# Designing a nanobody against an EthD family reductase

The nanobody covers a helical stretch of the target, an EthD family reductase, together with a neighbouring strand and nearby loops. This surface mixes hydrophobic side chains, small alanines and glycines, and several charged groups. All structures and outcomes here are computed; none is measured.

Target sequence: MIVVSVSYPNDPATRFDEAYYLQTHIPMVKQRWSGMGLQSVQVLRGLGTPDGGPAPMRITALLAWDSTEALGRAVEAHGAEIFGDIPNFTDGRPVMQVSEPAG

Starting nanobody: QVQLVESGGGSVQAGGSLRLSCAASGNISSLNIMGWFRQGPGKEREGVASISIKSGSTYYTDSVKGRFTISQDNAKNTIYLQMNSLKPEDTAMYFCAGITFSLGGRHPGNPDIYWGRGTQVTVSS

Backbone model:
Amino acid sequence: MIVVSVSYPNDPATRFDEAYYLQTHIPMVKQRWSGMGLQSVQVLRGLGTPDGGPAPMRITALLAWDSTEALGRAVEAHGAEIFGDIPNFTDGRPVMQVSEPAG
Amino acid sequence: QVQLVESGGGSVQAGGSLRLSCAASGNISSLNIMGWFRQGPGKEREGVASISIKSGSTYYTDSVKGRFTISQDNAKNTIYLQMNSLKPEDTAMYFCAGITFSLGGRHPGNPDIYWGRGTQVTVSS
């Protein structure tokens, strides 16, 4: 199992349409990649730092995959559609990372 | 690490055609998806067309489907956008973008998104 994290910085200079993201983009991701080794999608809304400061990331999505091979095949098949949808909810640049469970 | 350079923008009358090019250079071995995006006056940036480099699969936004064609020349590490039957609504700054990632080895590489500087397309009525 591997996890892809996709975080959107809480940058006031950028737009983020959370309603579109939750109601259109994430459902499209699930529909296209379900059955291709996508195990789960969890979307986290940033609330702040423990000391009461503003959240560094406004939204973080966690996508669990069977393997990096499954992720690769899924991106080849539908990555163009998913990538092409990003401007519909944000002009910001996501921070993306591929990780594996380590504890 | 990846540089994307657009060219081919300009001014045309409605009904005309233009061909945009985007050349990729640098560490491009993990470049998996490339695409065209645009931002019109007073509008948000929107996706126009994209292509999976390995499979050749394409995507088009509805407003350009049937009029625009994305293609690639792998020998030149270049994608193209052939824009036919242009409309004033197609007036925008057009940006090339790409996603890199590595899926091999003991430590998969983290993906990243790269953007070009853009090329202006203006369509007069």

Residues are numbered sequentially along each chain, not by an antibody scheme. Of the binder's three variable loops, CDR1 and CDR2 meet the helical surface around target V75 to E81, while CDR3 also reaches target R93 and the strand from M96 to V98. Each step mutates the template, the best design so far, and is compared with it.

## The helical face and its charged borders

Step 1. What does I99L in CDR3 do?

Result: Computed binding goes up, and I99L enters the template. Leucine rests against target F83, as isoleucine did. Elsewhere, binder S52 and S55 gain hydrogen bonds to the backbone of target E76, while binder E44 approaches the similarly charged target D91. Moving the side chain's branch point may let the whole binder settle better.

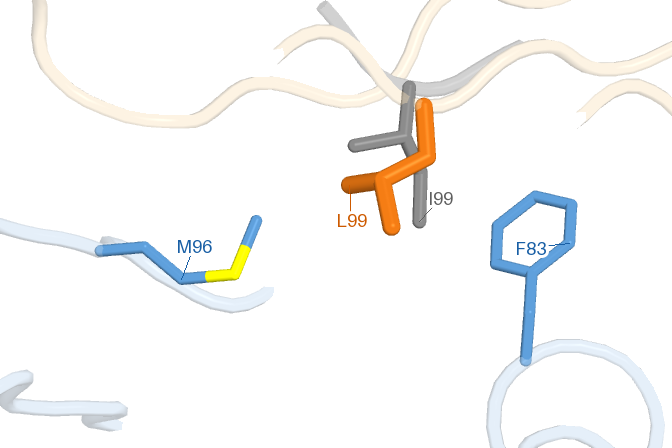
I99L beside target F83 and M96, with the old side chain gray, the new one orange and target residues blue. Only one of the repeated predictions is pictured each time, with dashes for its possible hydrogen bonds; the text goes by what most predictions agree on, which may be fewer bonds.

Step 2. How does K54F in CDR2 fare?

Result: The mutant is a poorer predicted binder, so K54 stays. Both side chains lie against target E76, but only lysine offers a positive charge, which probably suits this acidic neighbour.

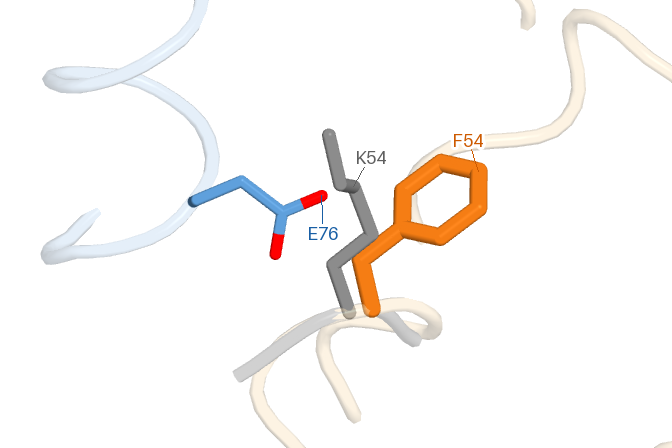
K54F next to target E76.

Step 3. What follows from D112G in CDR3?

Result: The mutation is predicted to impair binding and is dropped. Aspartate forms a salt bridge with target R93, whereas glycine makes no lasting contact. The binder shifts, gaining some contacts while its I33 and F37 lose hold of target F83. The salt bridge may therefore help set the binder's orientation.

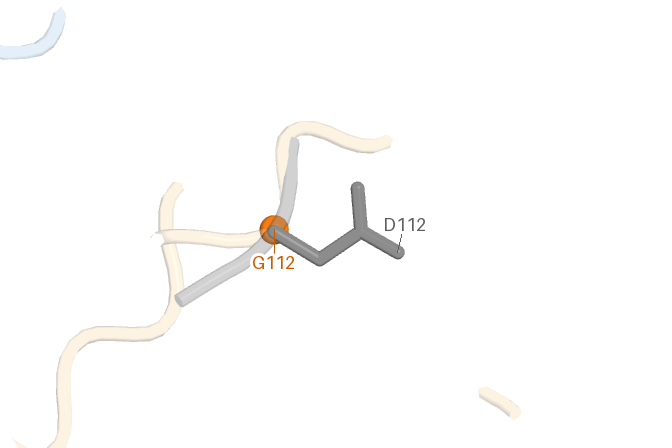
D112G, with the old binder superimposed on the new pose.

## CDR3 along the helix and strand

Step 4. What happens with F101L?

Result: This is a better predicted binder and becomes the template. Leucine touches target L71 and V75, just as phenylalanine did. A smaller aliphatic group may fit this hydrophobic patch more comfortably, though the contacts alone do not explain the gain.

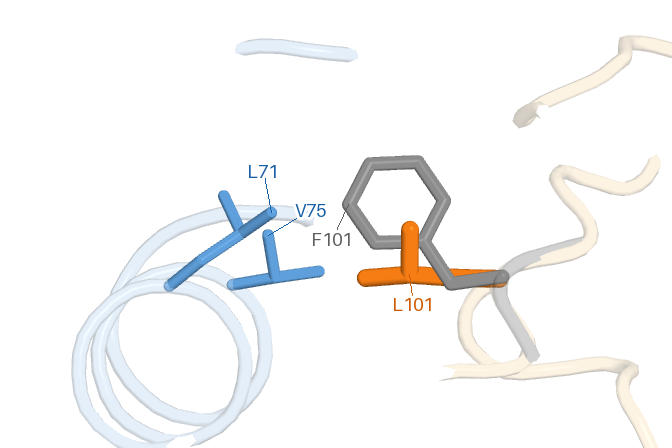
F101L with target L71 and V75.

Step 5. Does L103I make a difference?

Result: It is predicted to be neutral, and the template keeps L103. Isoleucine retains the contact with target T68 but gives up target L71, apparently at little cost.

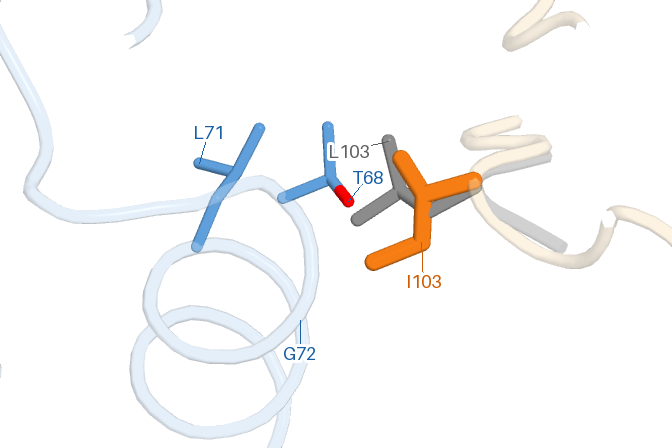
L103I near target T68, L71 and G72.

Step 6. What about L103W at the same position?

Result: Computed binding goes down sharply, so leucine remains. Tryptophan keeps the contacts with target T68 and L71 and also reaches target V98. Since leucine and isoleucine both fit, the large ring may crowd this site. Touching more residues need not mean fitting better.

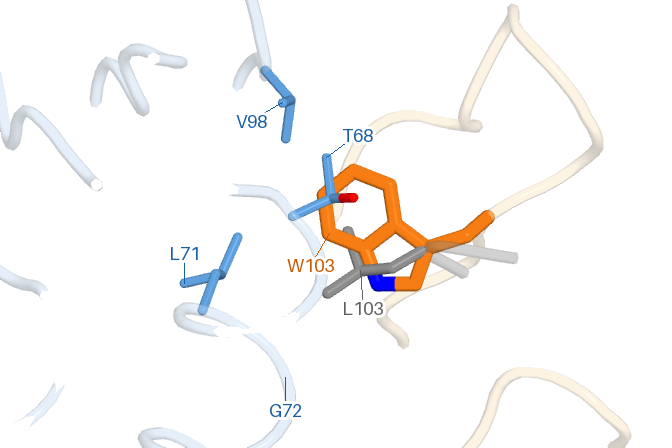
L103W among target T68, L71, G72 and V98.

Step 7. What is the effect of P111G?

Result: It is predicted to be strongly deleterious and is discarded. Proline lies along target M96, Q97 and V98, while glycine only grazes M96. Among other changes, binder N110 loses its hydrogen bond to the backbone of target V98. Proline's ring probably supplies both a packing surface and a stiff loop shape.

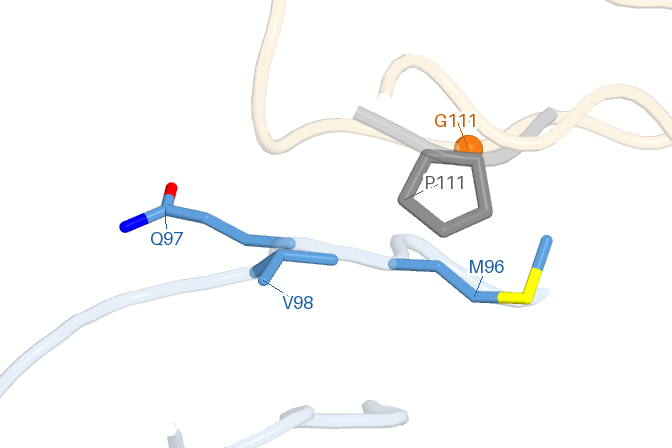
P111G opposite target M96, Q97 and V98.

## CDR2 and CDR3 across the site

Step 8. How does S52E+L99T, spanning both loops, compare?

Result: Together the mutations are predicted to impair binding, and neither is kept. Glutamate touches target E76 but lacks serine's hydrogen bond to its backbone. Threonine still meets target F83, and binder I33 loses contact with target V75. Charge repulsion or a less hydrophobic partner for F83 could be responsible; this step cannot separate them.

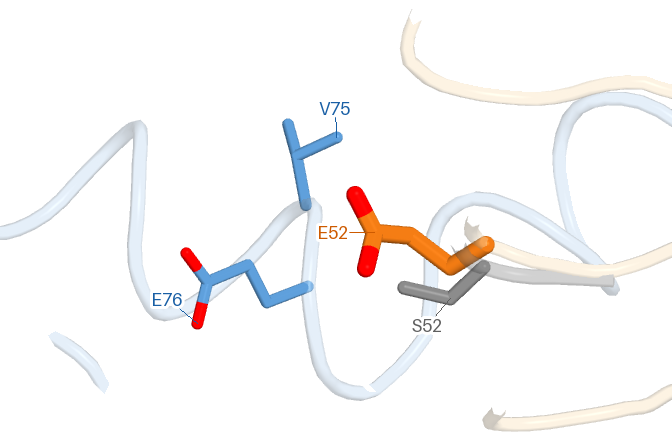
S52E beside target V75 and E76.

Step 9. What does Y59N in CDR2 change?

Result: Computed binding goes down, and Y59 is retained. Tyrosine covers target A80 and E81, which the shorter asparagine scarcely reaches, so the ring's broad surface seems useful. The hydrogen bond from binder S52 also moves from the backbone of target E76 to its side chain.

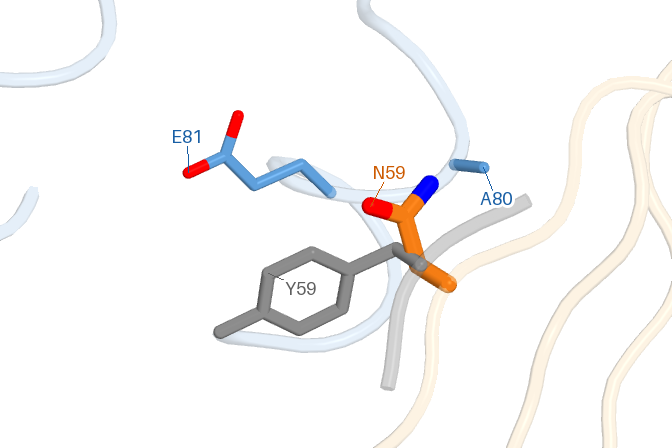
Y59N with target A80 and E81.

Step 10. How does P111F in CDR3 turn out?

Result: The mutant is a far poorer predicted binder and is set aside. Phenylalanine keeps target M96 but loses Q97 and V98, and binder N110 again loses its hydrogen bond to the strand. With both glycine and a bulky hydrophobe faring badly, proline's particular shape appears to matter.

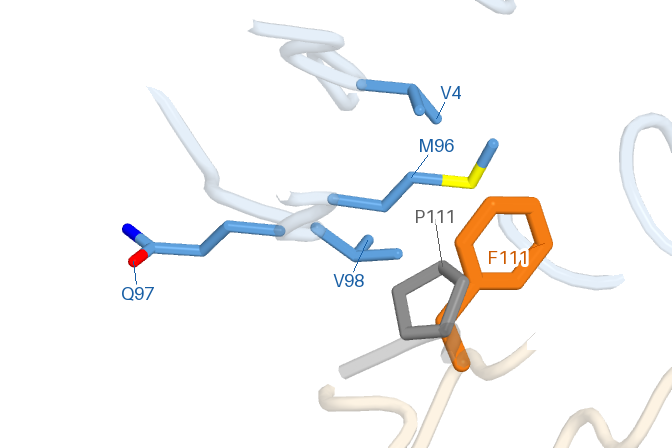
P111F with target V4, M96, Q97 and V98.

Step 11. What does S52D in CDR2 do?

Result: It is predicted to impair binding severely, so serine stays. Aspartate sits against target E76 without the hydrogen bond to its backbone, and binder L101 parts from target L71. The likely problem is trading a hydroxyl donor for a negative charge beside an acidic residue, which is also consistent with step 8.

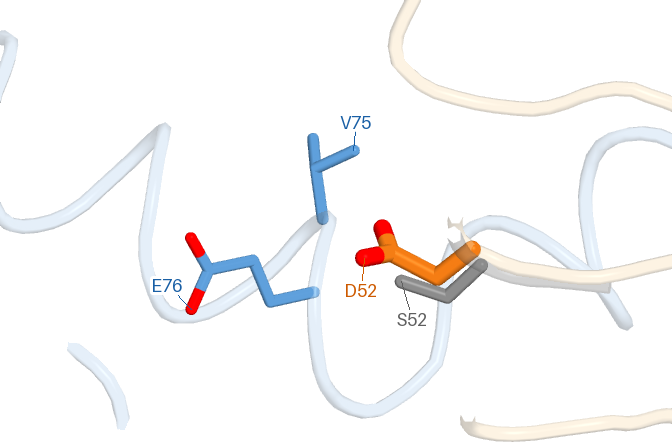
S52D near target V75 and E76.

Step 12. What comes of S57I in CDR2?

Result: The mutation is predicted to be beneficial and joins the template. Serine only brushes target E76 and A80, whereas isoleucine settles against target A77. Covering that alanine's methyl group plausibly explains the gain, which comes even though binder L101 loses contact with target L71.

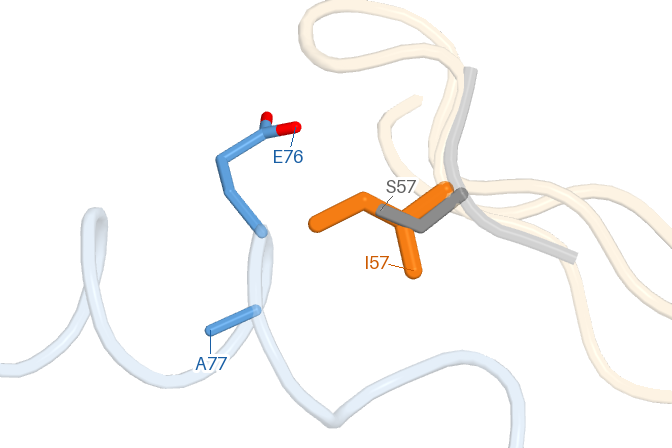
S57I beside target E76 and A77.

Step 13. How does P108R in CDR3 fare?

Result: Computed binding is essentially unchanged, and P108 stays. Proline contacts target V98, while arginine merely skims target T68. Binder N110 loses its hydrogen bond to the V98 backbone here too, so that loss alone is unlikely to explain the outcomes at position 111.

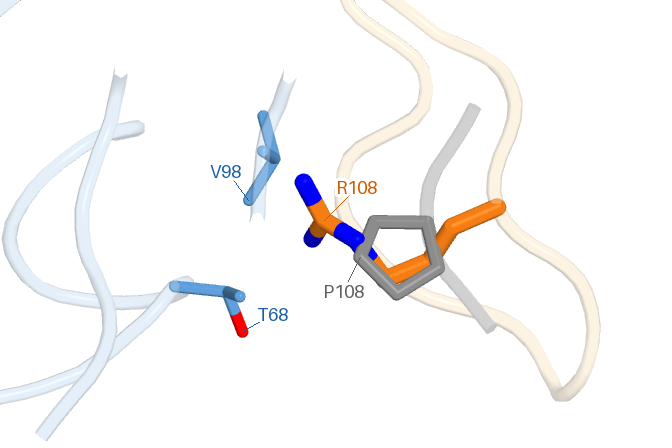
P108R with target T68 and V98.

## Around target A80 and F83

Step 14. What happens with S50N+I51L in CDR2?

Result: The pair is predicted to improve binding, and both enter the template. Like serine, asparagine touches target A80 and hydrogen-bonds to its backbone, while position 51 hardly meets A80 before or after. Binder L101 regains target L71. The local contacts do not explain the gain, and neither mutation can be credited alone.

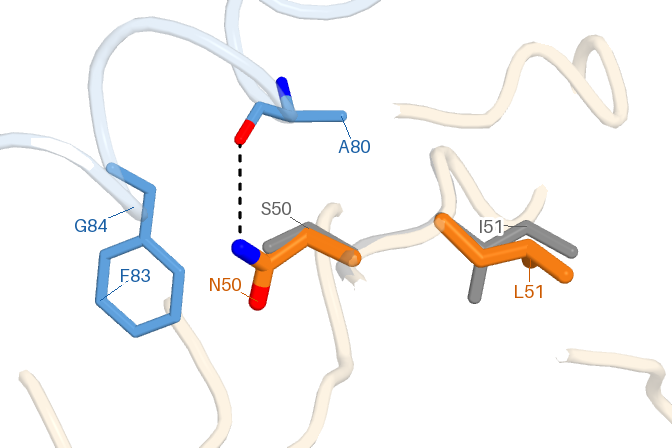
S50N+I51L near target A80, F83 and G84.

Step 15. What is the effect of I113Y in CDR3?

Result: It gives a poorer predicted binder and is not adopted. Tyrosine preserves the contacts with target F83, P94 and M96 and the hydrogen bond from its own backbone to target R93, and it adds target I86. No lost contact explains the decline; a larger, more polar side chain may suit this hydrophobic patch less well.

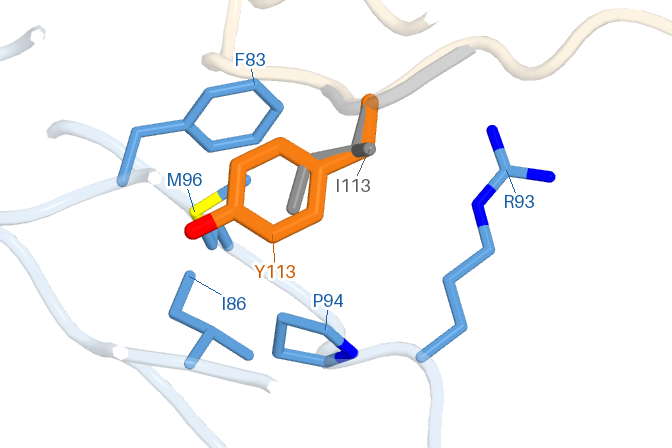
I113Y among target F83, I86, R93, P94 and M96.

Step 16. What does I33Y in CDR1 do?

Result: Computed binding falls steeply, and I33 is kept. Isoleucine nestles against target V75, G79, A80 and F83. With tyrosine, the binder cannot be placed reliably, so its contacts are unknown. The ring may be too large for such a close approach to the helix.

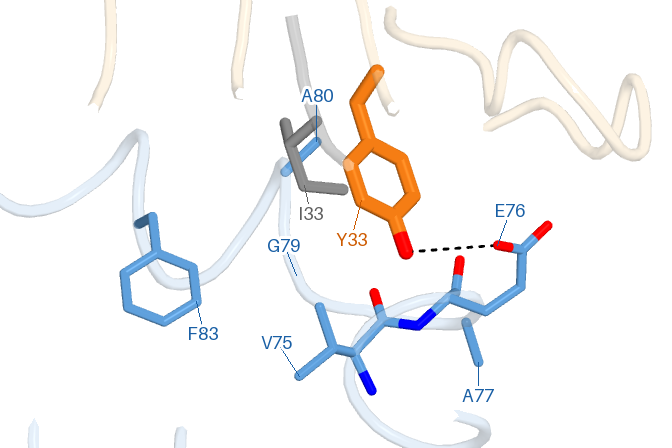
I33Y with target V75, E76, A77, G79, A80 and F83.

## The whole interface

The best design carries S50N+I51L+S57I+I99L+F101L. It is a far better predicted binder than the starting nanobody, and its interface is modelled with confidence.

Final nanobody: QVQLVESGGGSVQAGGSLRLSCAASGNISSLNIMGWFRQGPGKEREGVANLSIKSGITYYTDSVKGRFTISQDNAKNTIYLQMNSLKPEDTAMYFCAGLTLSLGGRHPGNPDIYWGRGTQVTVSS

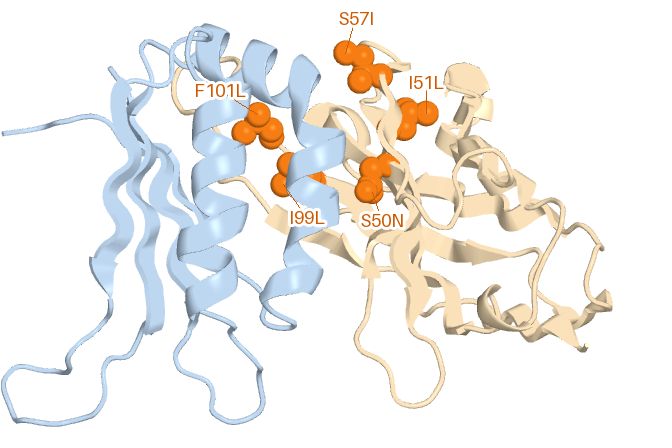
The final complex, with the target pale blue, the binder pale orange and side chains that differ from the start as orange spheres.

The predictions favor medium-sized aliphatic side chains over the target's hydrophobic surface: binder I33, L99 and I113 around target F83, binder L101 on target L71 and V75, and binder I57 on target A77. Binder position 103 accepts leucine or isoleucine. Along the target strand, proline is strongly favored at binder position 111, while 108 also tolerates arginine.

Among polar contacts, the predictions favor binder D112 opposite target R93, and a small hydrogen-bond donor at 52 with lysine at 54 beside target E76. Binder N50 and L51 are supported only as a pair.

Aromatic rings have a place where binder Y59 covers target A80 and E81, and where the unmutated framework residue F37 meets target F83. The predictions argue against the large rings tried at binder positions 33, 54, 103, 111 and 113, against acids at 52, and against glycine at 111 or 112.